Designing a minibinder for a 4Fe-4S cluster-binding domain-containing protein

The surface this binder covers is mostly loop, with a short stretch of strand and part of a helix alongside. It belongs to a 4Fe-4S cluster-binding domain-containing protein from Eubacteriales, and the 83-residue minibinder meets it with two helices. All structures and binding effects described here are computed predictions rather than measurements.

Target sequence: MTKDKLRLLLFDDCNRNCPGCCNRDWDLQALPLCQDYTPYRLIMLTGGEPMLYPEIIREAIAAIRRQTNVPIYLYTAMPEQLDALMPLLDGVTVTLHTPEDIPVFQSFDRTAQNLTGKSLRLNVFDEVGTVICRPEWQVKDHMRWIPNCPLPEGEVLMRYQPSKNP

Starting binder: SLQGQKENLEGQIRPLEIEFNKNQKKKSKAEALKTAAEKAGDSATAAMEQDRIEQLQAIMQPLGDRIVALTNQKAAVERRMAQ

Folding the sequences together gives this model.
Amino acid sequence: MTKDKLRLLLFDDCNRNCPGCCNRDWDLQALPLCQDYTPYRLIMLTGGEPMLYPEIIREAIAAIRRQTNVPIYLYTAMPEQLDALMPLLDGVTVTLHTPEDIPVFQSFDRTAQNLTGKSLRLNVFDEVGTVICRPEWQVKDHMRWIPNCPLPEGEVLMRYQPSKNP
Amino acid sequence: SLQGQKENLEGQIRPLEIEFNKNQKKKSKAEALKTAAEKAGDSATAAMEQDRIEQLQAIMQPLGDRIVALTNQKAAVERRMAQ
Repeated sequence: MTKDKLRLLLFDDCNRNCPGCCNRDWDLQALPLCQDYTPYRLIMLTGGEPMLYPEIIREAIAAIRRQTNVPIYLYTAMPEQLDALMPLLDGVTVTLHTPEDIPVFQSFDRTAQNLTGKSLRLNVFDEVGTVICRPEWQVKDHMRWIPNCPLPEGEVLMRYQPSKNP
Repeated sequence: SLQGQKENLEGQIRPLEIEFNKNQKKKSKAEALKTAAEKAGDSATAAMEQDRIEQLQAIMQPLGDRIVALTNQKAAVERRMAQ
């Protein structure tokens, strides 16, 4: 199987202490550093919580765009300020872990100006319940924590080195 | 009364939420079928499922808009009740 999808971990800082978080199962500092983005047909930006440091997201996108024009997606549980980054992205996956995440996401969804034409994916954990949102969101609900945190087929996990450490 | 207004708004919101969620489940199923068709190289089925997704989006948009409008009205009533 060709490994042509890059999952790029920007840093490991996170504002959550999730019980099944994959970051606890991985030696994140042992991940290979990615310096060549050209082999991949898409790139997924992740981390702990990437939206803690949007400047690092912008830096990473700029570095990727110097090498390739493939789609770039961002994974985040923190959508409050995401709209400002959307022009640089081809899509996002937003994750809702608890019911308290619903009003934050809904405020973003109602007010965001830059979602047209983007890949919009919403992961909803089982305890969250029903989420009213734009119909363009591809919703995957009833999510549960998965043991071992396997990489999906065709993905490679590597890390990014920020110019200034968070 | 403010309590009566709140209860009226809740009665309007509930059936709209039910209909929205029903269509959301249909859309999620169509999205899964489209993905499976794409993996199988069945472009005709993938196109049919995409058309169904778009029809469901068109149904859901006004439902979502109405729910948001009613929820905002209910929040305004609730704020007045708290004063």

The target's loop runs from Thr130 to Trp137, its strand contributes Gln138 and Val139, and its helix presents Asp109 and Arg110. On the binder's first helix, Phe20 rests against target Ile132, while Lys27 and Ser28 hydrogen-bond to the target's backbone. On the second, Gln57, Met60 and Gln61 gather around target Pro135, Ile67 meets target Ile132, and Val68 lies against target Arg110. Every mutation below is in the binder.

Variant 1. Problem: What does Gln57Ile, in the second helix, do to the starting design? Solution: Computed binding goes up. Isoleucine keeps the contact with target Pro135 and also reaches Glu136, while binder Glu17 gains a contact with target Ile132. A compact nonpolar side chain probably suits the proline ring better than an amide does. Ile57 is carried forward.

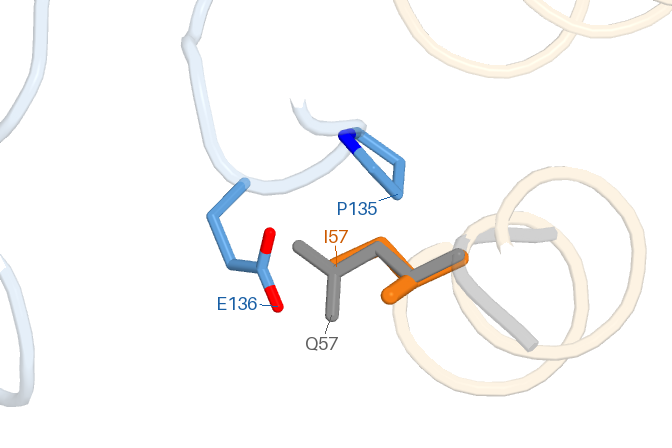
Gln57Ile beside target Pro135 and Glu136, with the old side chain gray, the new one orange and target residues blue. Dashes in these pictures mark polar contacts in a single prediction; only those that persist from model to model count as bonds in the text.

Variant 2. Problem: How does the design respond to an aspartate on each helix, Thr35Asp and Thr71Asp? Solution: The calculation strongly favors the pair. Neither threonine has a lasting contact with the target, but Asp71 forms a salt bridge with target Arg110, and Asp35 grazes target Gln138. The charge pair is a plausible contributor, although this variant cannot divide the credit. Both mutations are kept.

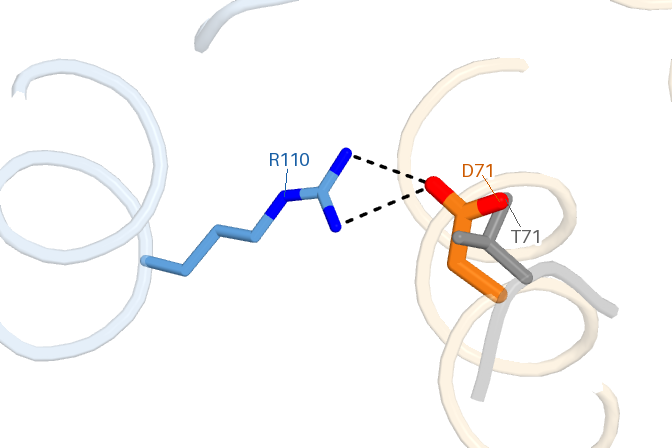
Thr71Asp with target Arg110.

Variant 3. Problem: What follows from combining Phe20Asn in the first helix with Ile57Tyr in the second? Solution: Computed binding goes down sharply, and no reliable bound arrangement emerges. Asparagine removes the aromatic ring that covers target Ile132, while tyrosine adds bulk at the position facing Pro135 and Glu136. Either could be responsible.

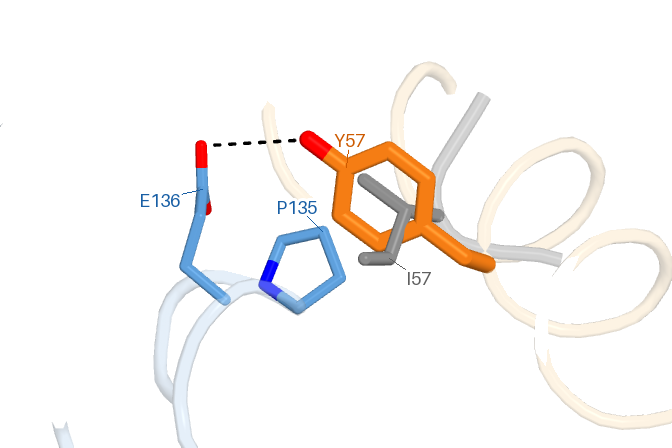
Ile57Tyr with target Pro135 and Glu136.

Variant 4. Problem: How does Ser28Trp, in the first helix, fare together with Ile57Val? Solution: The pair is computed to be highly unfavorable, and the binder's placement becomes uncertain. Tryptophan may be too large for the spot where serine hydrogen-bonds to the backbone of target Val139. Valine also offers less surface to target Pro135, so the cause stays open.

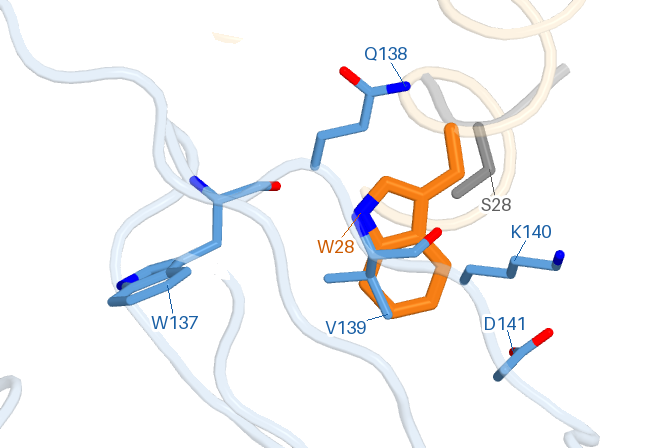
Ser28Trp laid onto the earlier design's pose, with target residues Trp137 through Asp141.

Variant 5. Problem: What happens with Ser28Asn and Val68Pro, one on each helix? Solution: The calculation disfavors them. Position 28 trades its hydrogen bond to the backbone of target Val139 for one to Asp141, and binder Ile57 loses touch with target Glu136. Pro68 still meets target Arg110, but proline lacks the backbone hydrogen a helix relies on and may distort this one.

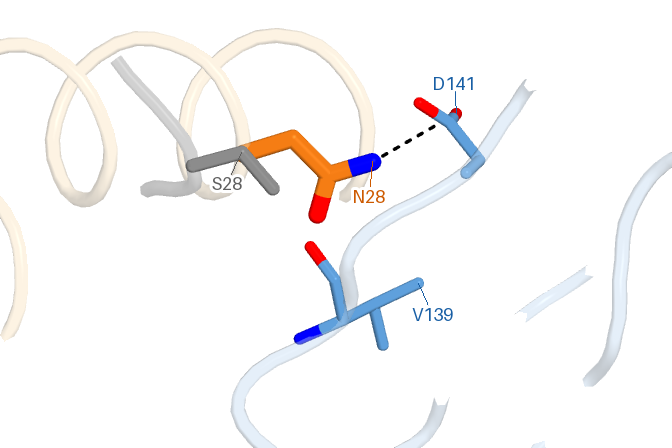
Ser28Asn with target Val139 and Asp141.

Variant 6. Problem: What is the effect of Ile57Pro with Ile67Lys, both in the second helix? Solution: Computed binding falls far below that of the best design so far, and the complex cannot be modelled with confidence. The two isoleucines supply nonpolar contact to target Pro135 and Ile132. Proline may bend the helix, and lysine would put a charge against a hydrophobic patch.

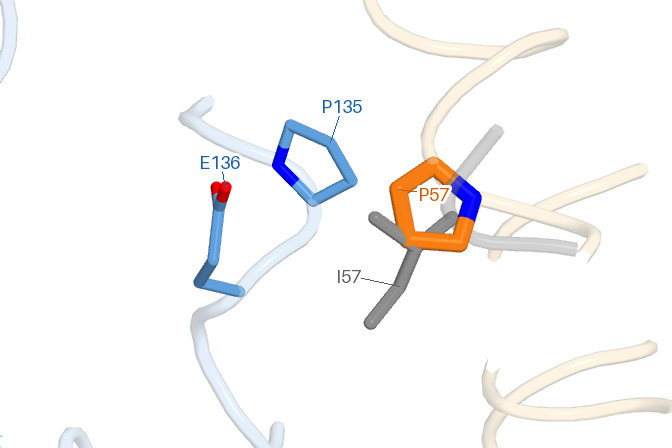
Ile57Pro with target Pro135 and Glu136.

Variant 7. Problem: How does the single mutation Glu31Thr, in the first helix, compare? Solution: It is computed to be unfavorable. Both side chains lie against target Gln138, so the contacts do not explain the difference. Threonine's shorter reach or lower preference for helices might matter.

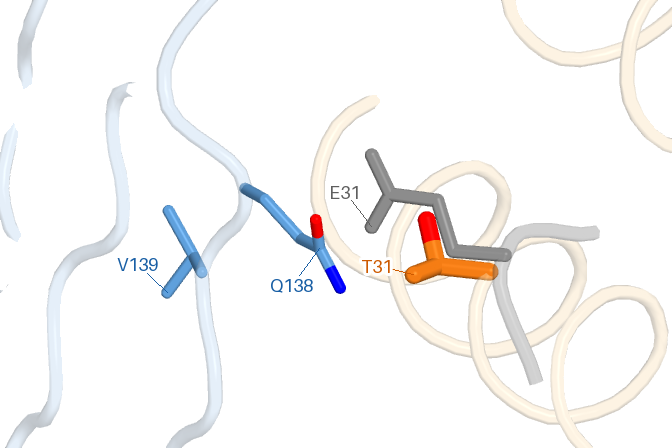
Glu31Thr with target Gln138 and Val139.

Variant 8. Problem: What does a tryptophan on each helix, Glu17Trp and Ile57Trp, bring? Solution: The variant is strongly disfavored by the calculation. The replaced residues touch target Ile132, Pro135 and Glu136, and the large rings may not fit along this loop. With no dependable model of the complex, crowding remains a guess.

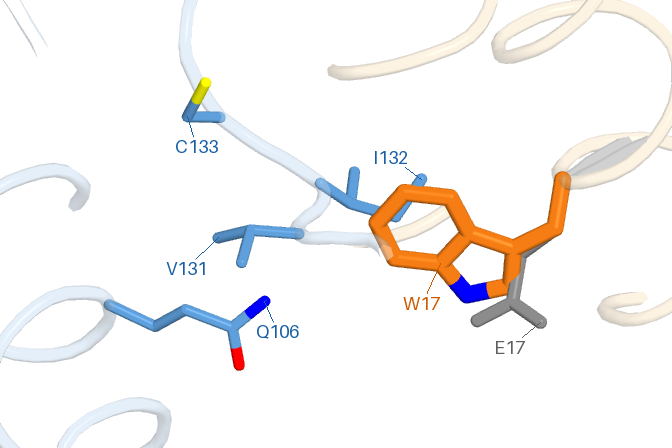
Glu17Trp laid onto the earlier design's pose, with target Gln106, Val131, Ile132 and Cys133.

Variant 9. Problem: What if two first-helix residues swap places, through Glu17Asn and Asn21Glu? Solution: Computed binding goes down. Asn17 stays against target Ile132, and Glu21 adds a hydrogen bond to the existing contact with target Thr130, but binder Ile57 slips away from target Glu136. An extra hydrogen bond does not guarantee a better prediction.

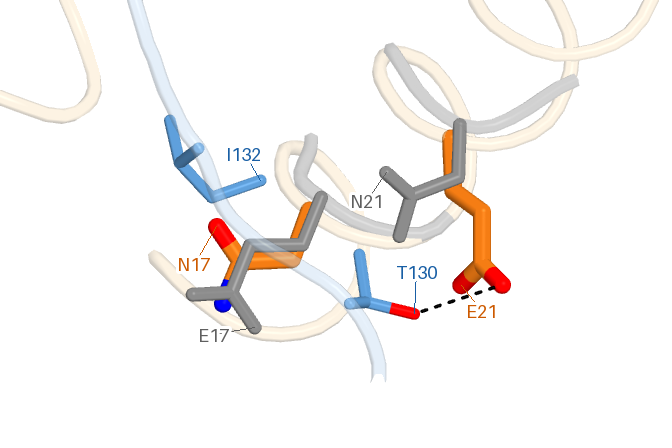
Asn21Glu and Glu17Asn with target Thr130 and Ile132.

Variant 10. Problem: What does Ile57Trp do on its own? Solution: It is computed to be very unfavorable. Tryptophan keeps the contacts with target Pro135 and Glu136 and even hydrogen-bonds to the Pro135 backbone. Elsewhere, however, binder Glu17 leaves target Ile132, and binder Asp71 loses its salt bridge with target Arg110. The bulky ring seems to shift the binder at the expense of distant contacts, which could also account for variant 8.

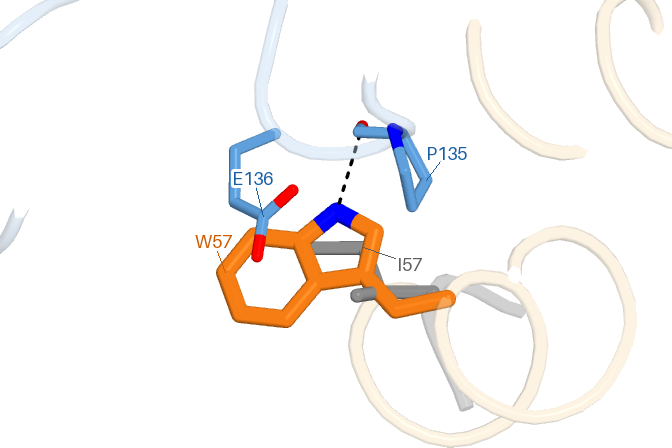
Ile57Trp with target Pro135 and Glu136.

Variant 11. Problem: How does Gly64Tyr, in the second helix, fare? Solution: The calculation favors it. Glycine has no lasting contact, whereas tyrosine lies along target Ile132, Cys133, Arg134 and Pro135. Filling this space apparently outweighs the lost contact between binder Ile57 and target Glu136, and replacing glycine may also steady the helix. Tyr64 joins the best design so far.

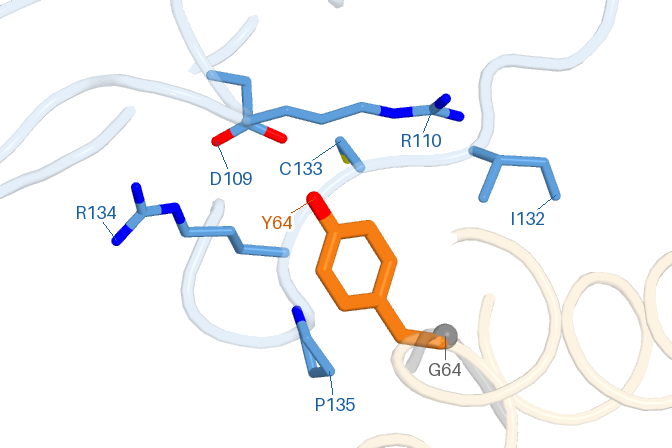
Gly64Tyr with target Asp109, Arg110 and Ile132 through Pro135.

Variant 12. Problem: What comes of pairing Met60Phe with Asp71Leu on the second helix? Solution: Computed binding drops steeply. Phenylalanine meets target Pro135 as methionine does, but leucine only brushes target Arg110 and cannot form the salt bridge. That loss fits the pattern of variants 2 and 10, though a cost from Phe60 cannot be excluded.

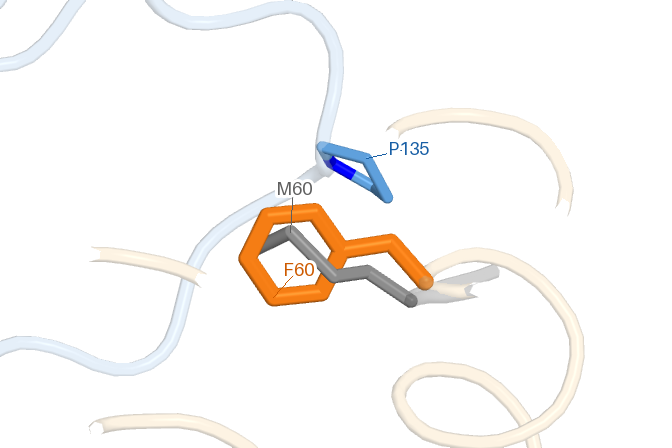
Met60Phe with target Pro135.

Variant 13. Problem: What is the effect of Asn21Glu alone? Solution: Computed binding is essentially unchanged, and Asn21 stays. Either side chain rests on target Thr130, here without a hydrogen bond. This hints that Glu17Asn causes the decline in variant 9, although that variant lacks Tyr64 and the comparison is imperfect.

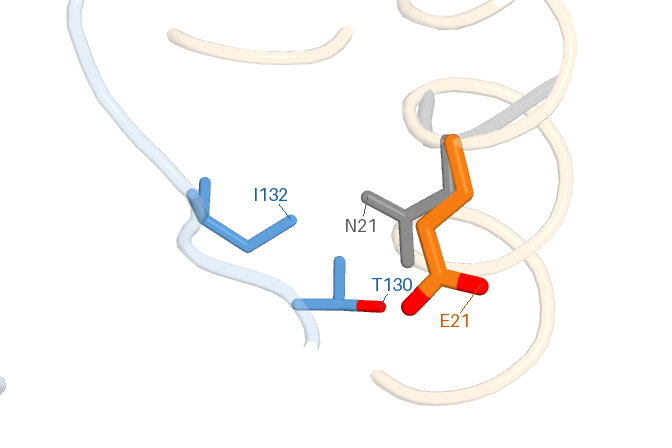
Asn21Glu with target Thr130 and Ile132.

Variant 14. Problem: How does the design respond to Tyr64Arg? Solution: The calculation rates the two about equally. Arginine keeps contact with target Cys133 and Arg134 but gives up Ile132 and Pro135, forming instead a salt bridge with Asp109 and a hydrogen bond to its backbone. Binder Ile57 also regains target Glu136. The lost packing and the nearby positive charge of target Arg134 probably offset these gains. Tyr64 is retained.

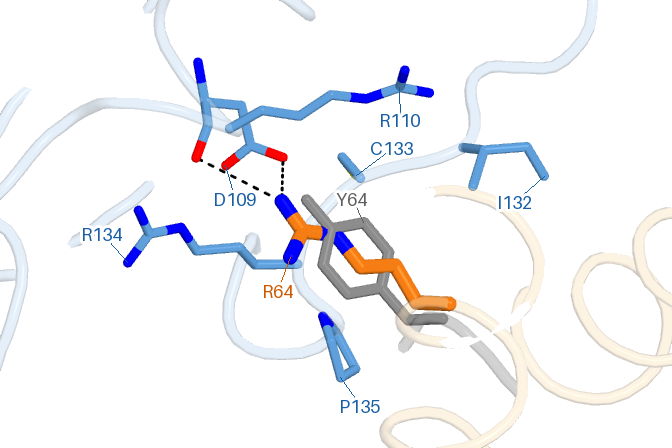
Tyr64Arg with target Asp109, Arg110 and Ile132 through Pro135.

Variant 15. Problem: What does Ala40Ser, in the first helix, do? Solution: Computed binding stays about level. Neither residue makes a sustained contact with the target, so the added hydroxyl presumably finds no partner there. Ala40 remains.

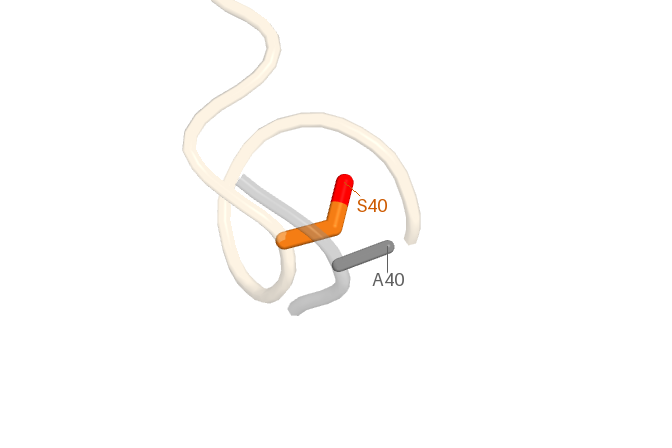
Ala40Ser, with no target residue near enough to be drawn.

The best design overall is variant 11, which carries Thr35Asp, Gln57Ile, Gly64Tyr and Thr71Asp. The calculation strongly favors it over the start and models its interface with confidence. In this complex, binder Asp35 hydrogen-bonds to target Gln138.

Final binder: SLQGQKENLEGQIRPLEIEFNKNQKKKSKAEALKDAAEKAGDSATAAMEQDRIEQLIAIMQPLYDRIVALDNQKAAVERRMAQ

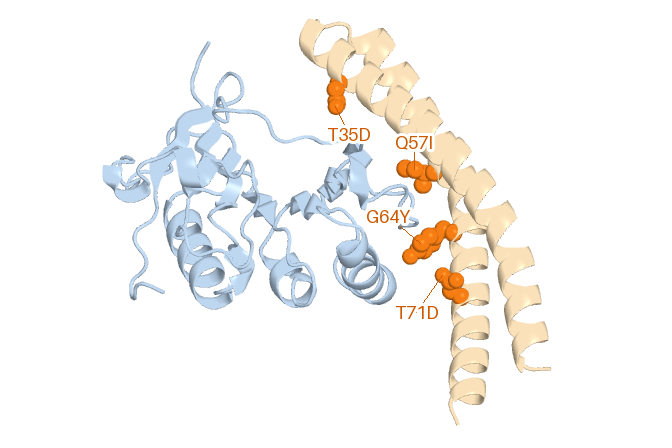
The whole final complex, with the target pale blue, the binder pale orange and side chains that differ from the start as orange spheres.

Against this target, the predictions favor largely nonpolar cover for the loop: binder Phe20 and Ile67 on target Ile132, and binder Met60 and a compact Ile57 on target Pro135. Binder position 64 benefits from a side chain long enough to reach the loop, with tyrosine and arginine rated alike. Around this core, the favored designs place Asp71 opposite target Arg110, use Lys27 and a small Ser28 to hydrogen-bond to the target's backbone, and set Glu31 and Asp35 beside target Gln138. Binder positions 21 and 40 tolerate the substitutions tried.

The predictions argue directly against tryptophan at 57 and threonine at 31. Less certainly, because these changes come in pairs, they also advise against prolines in the second helix, larger residues at 28, polar residues at 20 or 67, replacing Glu17, and giving up the negative charge at 71.